Client: The target is a bacterial carbonic anhydrase with this sequence: MEQQEFVTVINCMDGRVQEPVIQWMKDRYNAKYVDSVTEAGPNKVLLSNNQNKIDSILERVRVSTDKHGSTVLAIAGHYDCAGHAVDGELKKARIRESIELISTWGLDVEIIGLYVNDQWQVEVVDGRARPLQAKAQ

The starting design is a 74-residue minibinder: SPPPLTAAEDQAEHMRNLRALMSRENAEQEERARRSGRASRGFTAAEMAEVDEKLRDPEQRLEFVRRLRELAQQ

In silico complex, binder last:
Amino acid sequence: MEQQEFVTVINCMDGRVQEPVIQWMKDRYNAKYVDSVTEAGPNKVLLSNNQNKIDSILERVRVSTDKHGSTVLAIAGHYDCAGHAVDGELKKARIRESIELISTWGLDVEIIGLYVNDQWQVEVVDGRARPLQAKAQ
Amino acid sequence: SPPPLTAAEDQAEHMRNLRALMSRENAEQEERARRSGRASRGFTAAEMAEVDEKLRDPEQRLEFVRRLRELAQQ
């Protein structure tokens, strides 16, 4: 598998979530580096009305895609400390919602949603292939 | 670190955020309609009246977010 130089993740600031996501991305994409854009609750921020925070996230993501040449953008969510299985499915649904909004950013990247479960393992929730020049609007 | 919100509090906050996004997108669509002379493509009054019920259901909520995506891509 050809090694990629950089891939990108919008991740939780919680180090217990960051570590498994970074390792998963290195393994999955044979990546040398993972650029991390962190928030305390990244899916909550992305789906909020706080445009300043959303703009800040996008600006940092663009450094990775534009300057480092990343073609992969992951959005991570994690198991709530409350320990409810229903909360886990709600968190996965929110990751899918975030993917829809990230797709409006016009980035030429694969988008992948990652969920860190109550065993601190990474699950793929959903994904979107890179937008090649295949479709006109 | 602070204790997490209850599931109910987290869901209520999420629904408030999505309603705010709808309001912002409607304002943008009204502005685009005014400048272009075309009809607004935003959420109708009927859709807004039903939004809370739709946002409680995960599948309908995802479809709502897909509509936000489609509007933003215009």
């Amino acid at each position: 598998m050809e090694q990629q130089e950089f891939v990108t993740v919008i991740n939780c600031m919680d180090g217990r979530v960051q570590e498994p996501v970074i390792q998963w991305m290195k393994d999955r994409y044979n990546a040398k580096y993972v650029d991390s854009v962190t928030e305390a609750g990244p899916n909550k921020v992305l789906l909020s009305n706080n445009q300043n925070k959303i703009d800040s996230i996008l600006e940092r993501v663009r450094v990775s895609t534009d300057k480092h040449g990343s073609t992969v953008l992951a959005i991570a969510g994690h198991y709530d400390c409350a320990g409810h299985a229903v909360d886990g499915e709600l968190k996965k649904a929110r990751i899918r919602e975030s993917i829809e909004l990230i797709s409006t950013w016009g980035l030429d990247v694969e988008i992948i949603g990652l969920y860190v479960n109550d065993q601190w393992q990474v699950e793929v929730v959903d994904g979107r292939a890179r937008p090649l020049q295949a479709k006109a609007q | 670190s602070p204790p997490p919100l209850t599931a109910a509090e987290d869901q209520a906050e999420h629904m408030r955020n999505l309603r705010a996004l709808m309001s912002r997108e409607n304002a943008e669509q009204e502005e685009r309609a005014r400048r272009s002379g075309r009809a607004s493509r935003g959420f109708t009054a009927a859709e807004m009246a039903e939004v809370d019920e739709k946002l409680r259901d995960p599948e309908q909520r995802l479809e709502f977010v897909r509509r936000l995506r489609e509007l933003a891509q215009q």

Where do they meet?

Consultant: The binder's first helix lies against target residues K44, L47, S48, N49, Q51, R94 and E97. Its third helix follows a target helix carrying R96, E97, E100, L101 and T104. The site thus mixes charged and polar groups with hydrophobic leucines. All the structures and binding effects here are computed, and would take experiments to confirm.

Client: With the starting design as the current lead, what do T6S, Q11E and V65S do together?

Consultant: This mutant is predicted to bind far more weakly. Binder T6 sits in a loop without steady contact, Q11 grazes target L90 and R94, and V65 rests against target E97, E100 and L101. No reliable pose emerges afterward. Losing valine's nonpolar surface may hurt, but the three effects cannot be separated.

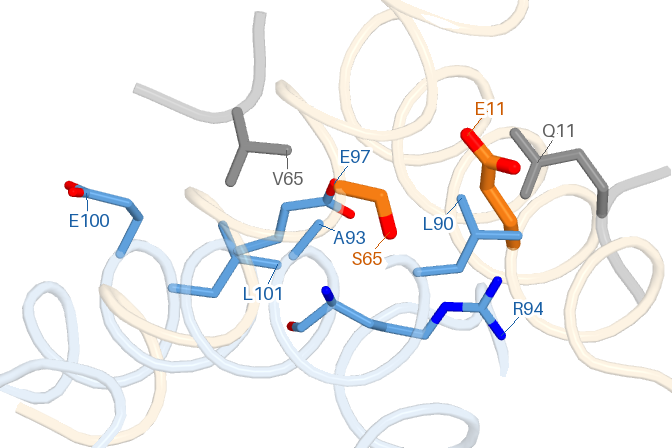
V65S and Q11E overlaid on the lead's pose near target R94, E97 and L101, with old side chains gray, new ones orange and target residues blue. Dashes in these pictures mark polar contacts in a single prediction; some don't hold up in repeat predictions, and the text doesn't count them.

Client: What about M15Q?

Consultant: Predicted binding is essentially unchanged. Neither side chain makes steady target contact from this spot in the first helix, and the replacement is not kept.

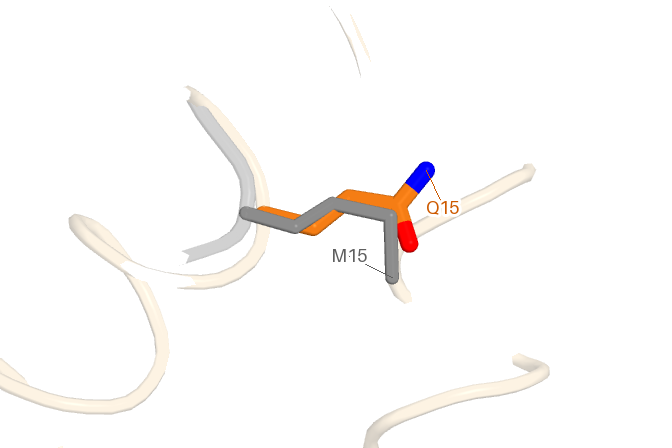
M15Q, with no target residue close enough to draw.

Client: How does the combination of D10L, V65R and R69E fare?

Consultant: It underperforms badly in silico, with no dependable placement. Leucine cannot form binder D10's salt bridges to target K44 and R94, and arginine puts a long, charged chain where V65 packs. R69E reverses a charge beside target E100 and R128. Any of these could contribute.

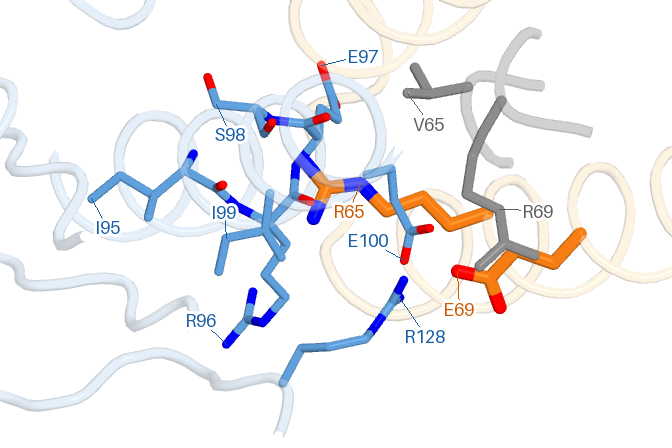
R69E and V65R overlaid near target E97, E100 and R128.

Client: And R24V with L62M and R66K?

Consultant: Together they are predicted to impair binding severely. In the current lead, R24 hydrogen-bonds to target Q51, L62 lies against target R96 and E97, and R66 forms a salt bridge with target E100. Valine cannot supply that hydrogen bond, but the new pose is uncertain and no single replacement can be blamed.

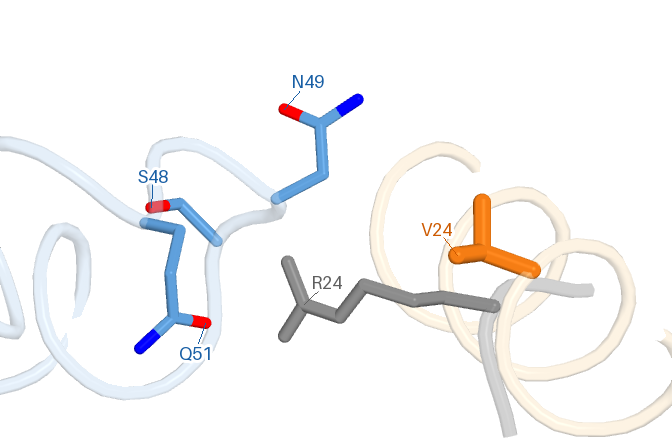
R24V overlaid near target S48, N49 and Q51.

Client: What happens with H14E, N17Y and R61Y?

Consultant: Much weaker binding is predicted, with no clear pose. Binder H14 and R61 both make polar contacts with target E97, while N17 touches target S48. Placing an acid near E97 while removing its positive partner may cause repulsion, though this mutant does not isolate that effect.

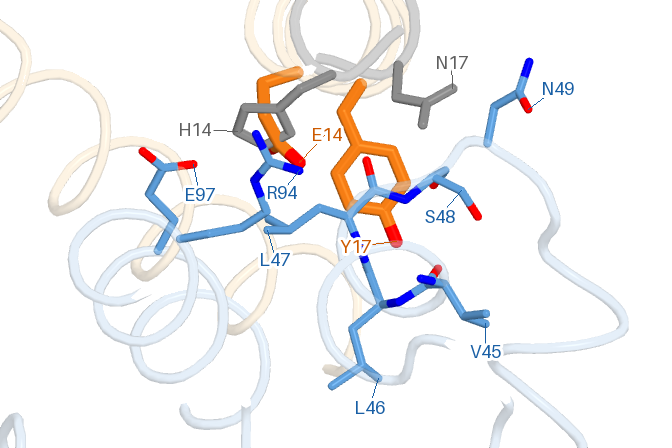
H14E and N17Y overlaid near target L47, S48, R94 and E97.

Client: What does D10N do alone?

Consultant: It is predicted to impair binding greatly, leaving the binder's position unresolved. Asparagine has roughly aspartate's shape but lacks the charge for salt bridges with target K44 and R94. That suggests the negative charge itself matters, which also fits the mutant containing D10L.

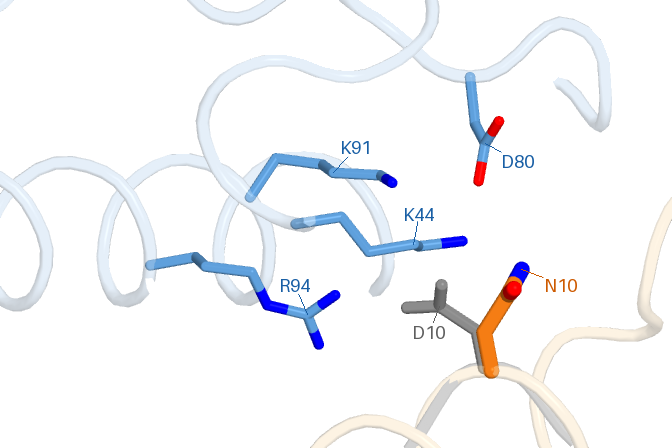
D10N overlaid near target K44 and R94.

Client: How about Q73F?

Consultant: It performs about the same in silico and is not carried forward. Binder Q73, at the end of the third helix, rests on target T104, whereas phenylalanine only brushes it. The ring apparently finds little to grip.

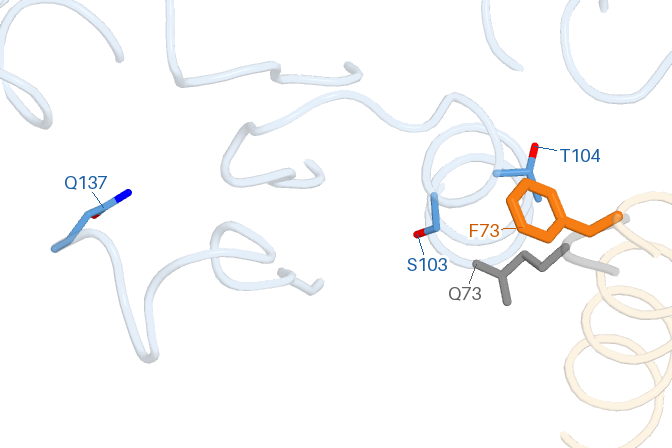
Q73F beside target S103, T104 and Q137.

Client: And L21Y?

Consultant: This mutant is predicted to bind more weakly. Binder L21 sits against target L47 and S48, and tyrosine gives no trustworthy pose. Its larger, polar-tipped ring may fit this patch poorly.

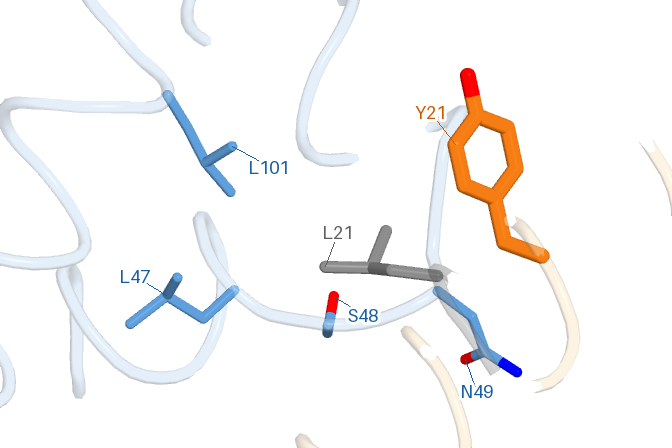
L21Y overlaid near target L47, S48, N49 and L101.

Client: What comes of L62E?

Consultant: A large loss of binding is predicted. Binder L62 lies along target R96 and E97, whose side chains offer nonpolar stems as well as charged tips. The new contacts are uncertain, but glutamate plausibly packs less well and is repelled by target E97 and E100.

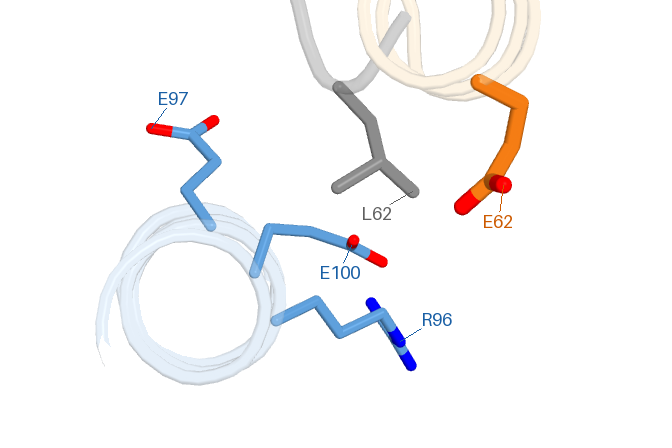
L62E overlaid near target R96, E97 and E100.

Client: What does L21P do?

Consultant: It underperforms heavily in silico, without a settled pose. Proline lacks the backbone hydrogen-bond donor a helix needs, so it may distort the first helix as well as give up leucine's packing against target L47 and S48.

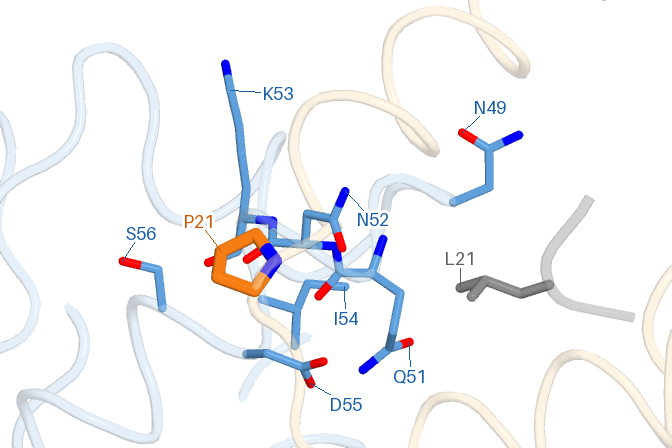
L21P overlaid on the lead's pose, with target N49, Q51 and N52.

Client: And L18K?

Consultant: It is predicted to bind far more weakly. Binder L18 only skims target L47 and E97, and the mutant cannot be placed reliably, so contacts explain little. A charge here might disturb packing between the binder's own helices.

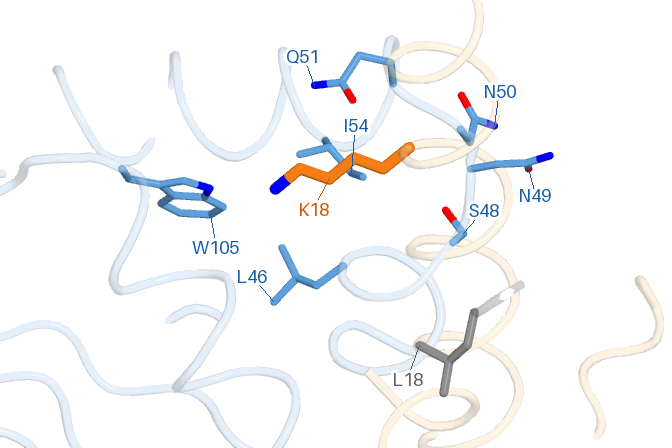
L18K overlaid on the lead's pose, with target L46, S48 and N49.

Client: How does A7S fare?

Consultant: This replacement is predicted to impair binding sharply. Binder A7, early in the first helix, makes only glancing contact with target D87, and serine yields no convincing pose. The contacts do not explain so large an effect.

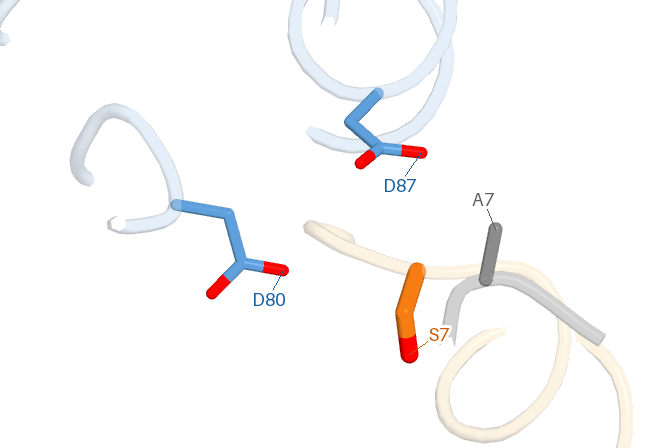
A7S overlaid near target D80 and D87.

Client: What about H14Y?

Consultant: It underperforms by a wide margin in silico, so the starting design remains the current lead. Binder H14 fits against target L47 and R94 while hydrogen-bonding to E97. Tyrosine's placement is uncertain, but it may be too long to satisfy both roles.

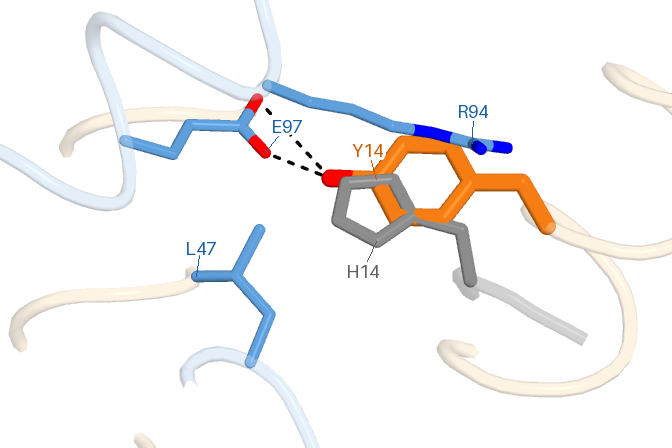
H14Y beside target L47, R94 and E97.

Client: And L18V?

Consultant: It is predicted to improve binding and becomes the current lead. Valine grazes target L47 and E97 just as leucine does, so the contacts do not explain the gain. Taken with L18K, it suggests that this position suits a compact, nonpolar side chain.

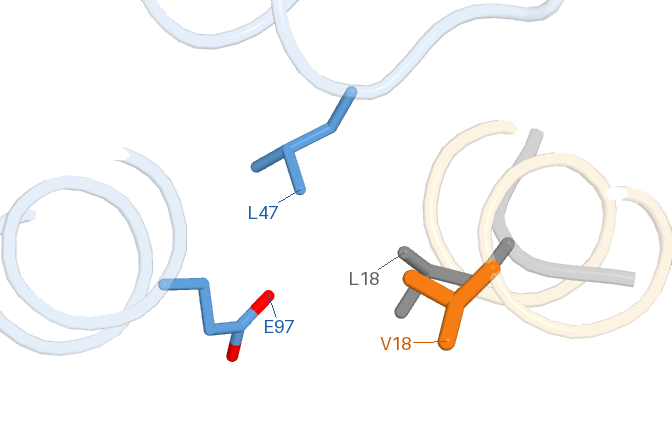
L18V beside target L47 and E97.

Client: With V18 in place, what does V65L do?

Consultant: The mutant is predicted to bind more tightly and takes over as the current lead. Leucine keeps valine's packing against target E97 and E100, though not L101. Meanwhile, binder R69 stops packing against E100 and lies near the like-charged target R128. Leucine's longer reach may fill the space along the glutamate stems better, but the contacts alone do not establish that.

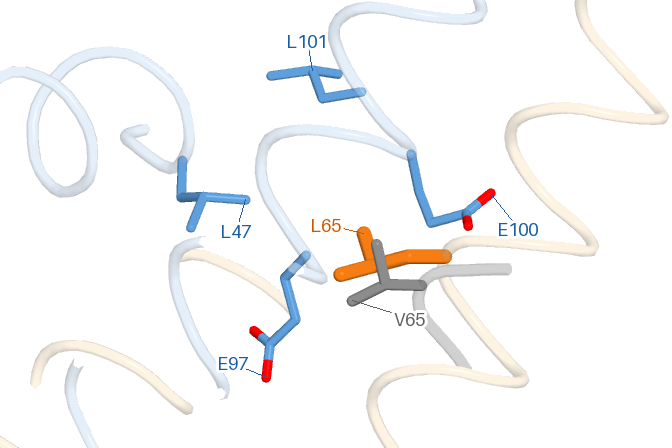
V65L beside target L47, E97, E100 and L101.

Client: What happens with L65H?

Consultant: Predicted binding is much weaker, so L65 stays. Leucine's fit against target E97 and E100 gives way to an unresolved pose. Histidine is more polar and rigid, and a preference for aliphatic side chains here would also fit the mutants containing serine and arginine.

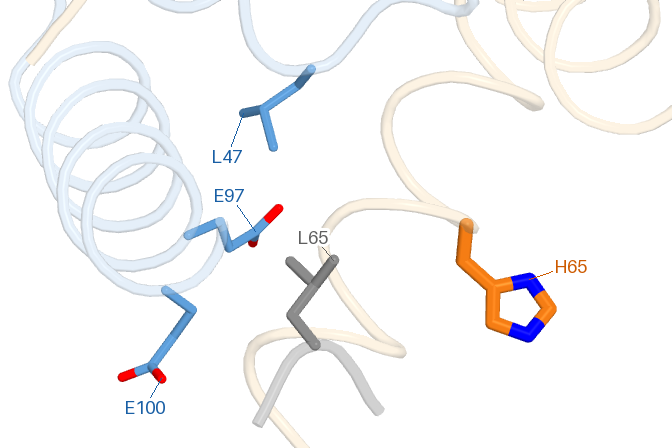
L65H overlaid near target L47, E97 and E100.

Client: How about L21I?

Consultant: It roughly matches the current lead in silico and is not adopted. In this lead, L21 only lightly touches target L47 and S48. Isoleucine packs against target L47 and L101, but binder R69 loses its contact with target T104, so the changes may cancel.

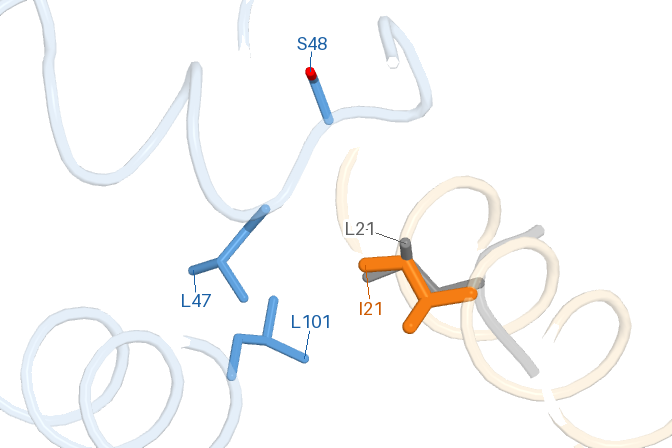
L21I beside target L47, S48 and L101.

Client: What do E13Q, R66K and Q73N do together?

Consultant: This mutant outperforms the current lead in silico, and all three are kept. Binder position 13 trades a salt bridge with target K44 for a hydrogen bond. K66 still lies against target E100 but lacks arginine's salt bridge. N73 hydrogen-bonds to the backbone of target S103, which Q73 only brushes. That new bond may help, but no replacement can be credited individually. R66K also appears in a much weaker mutant, so its own effect remains unknown.

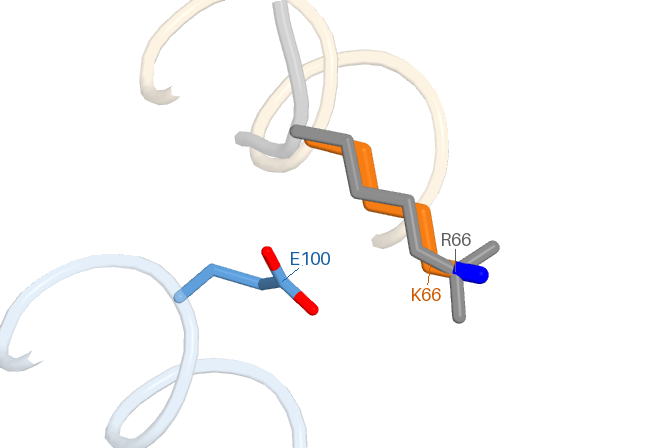
R66K beside target E100.

Client: Which design is best overall?

Consultant: The one carrying E13Q, L18V, V65L, R66K and Q73N. It has a confidently modelled interface and is predicted to bind far more tightly than the start. Its sequence is: SPPPLTAAEDQAQHMRNVRALMSRENAEQEERARRSGRASRGFTAAEMAEVDEKLRDPEQRLEFLKRLRELANQ

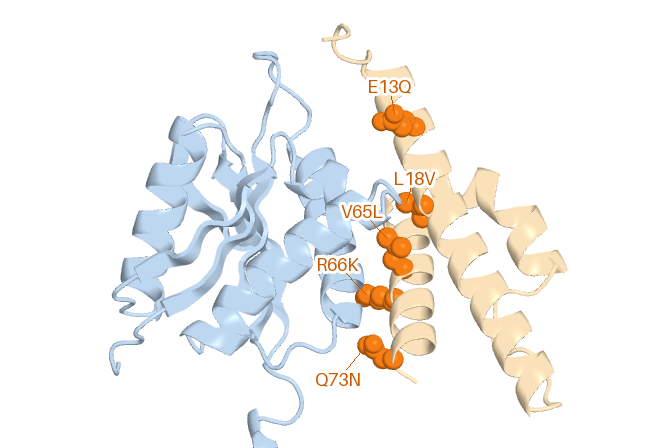
The whole final complex, with the target pale blue, the binder pale orange and side chains that differ from the start as orange spheres.

Client: What does this target want from a binder?

Consultant: On the first helix, the predictions favor a negative charge at binder position 10, facing target K44 and R94, and histidine at 14, packing against target L47 and R94 while bonding to E97. They also favor alanine at 7, valine at 18, and leucine or isoleucine at 21. Around these, binder Q11, Q13 and R24 supply modelled hydrogen bonds to target R94, K44, and N49 and Q51, respectively.

On the third helix, they favor leucines at 62 and 65, lying along target R96, E97 and E100, so even this charged surface appears to reward nonpolar packing. In the best design, binder R61 and R69 form salt bridges with target E97 and E100, and N73 reaches the target backbone, though their separate contributions are untested.

The predictions argue against neutralizing binder D10, adding charge at 18 or an acid at 62, placing polar side chains at 65, using tyrosine at 14 or 21, or putting proline at 21.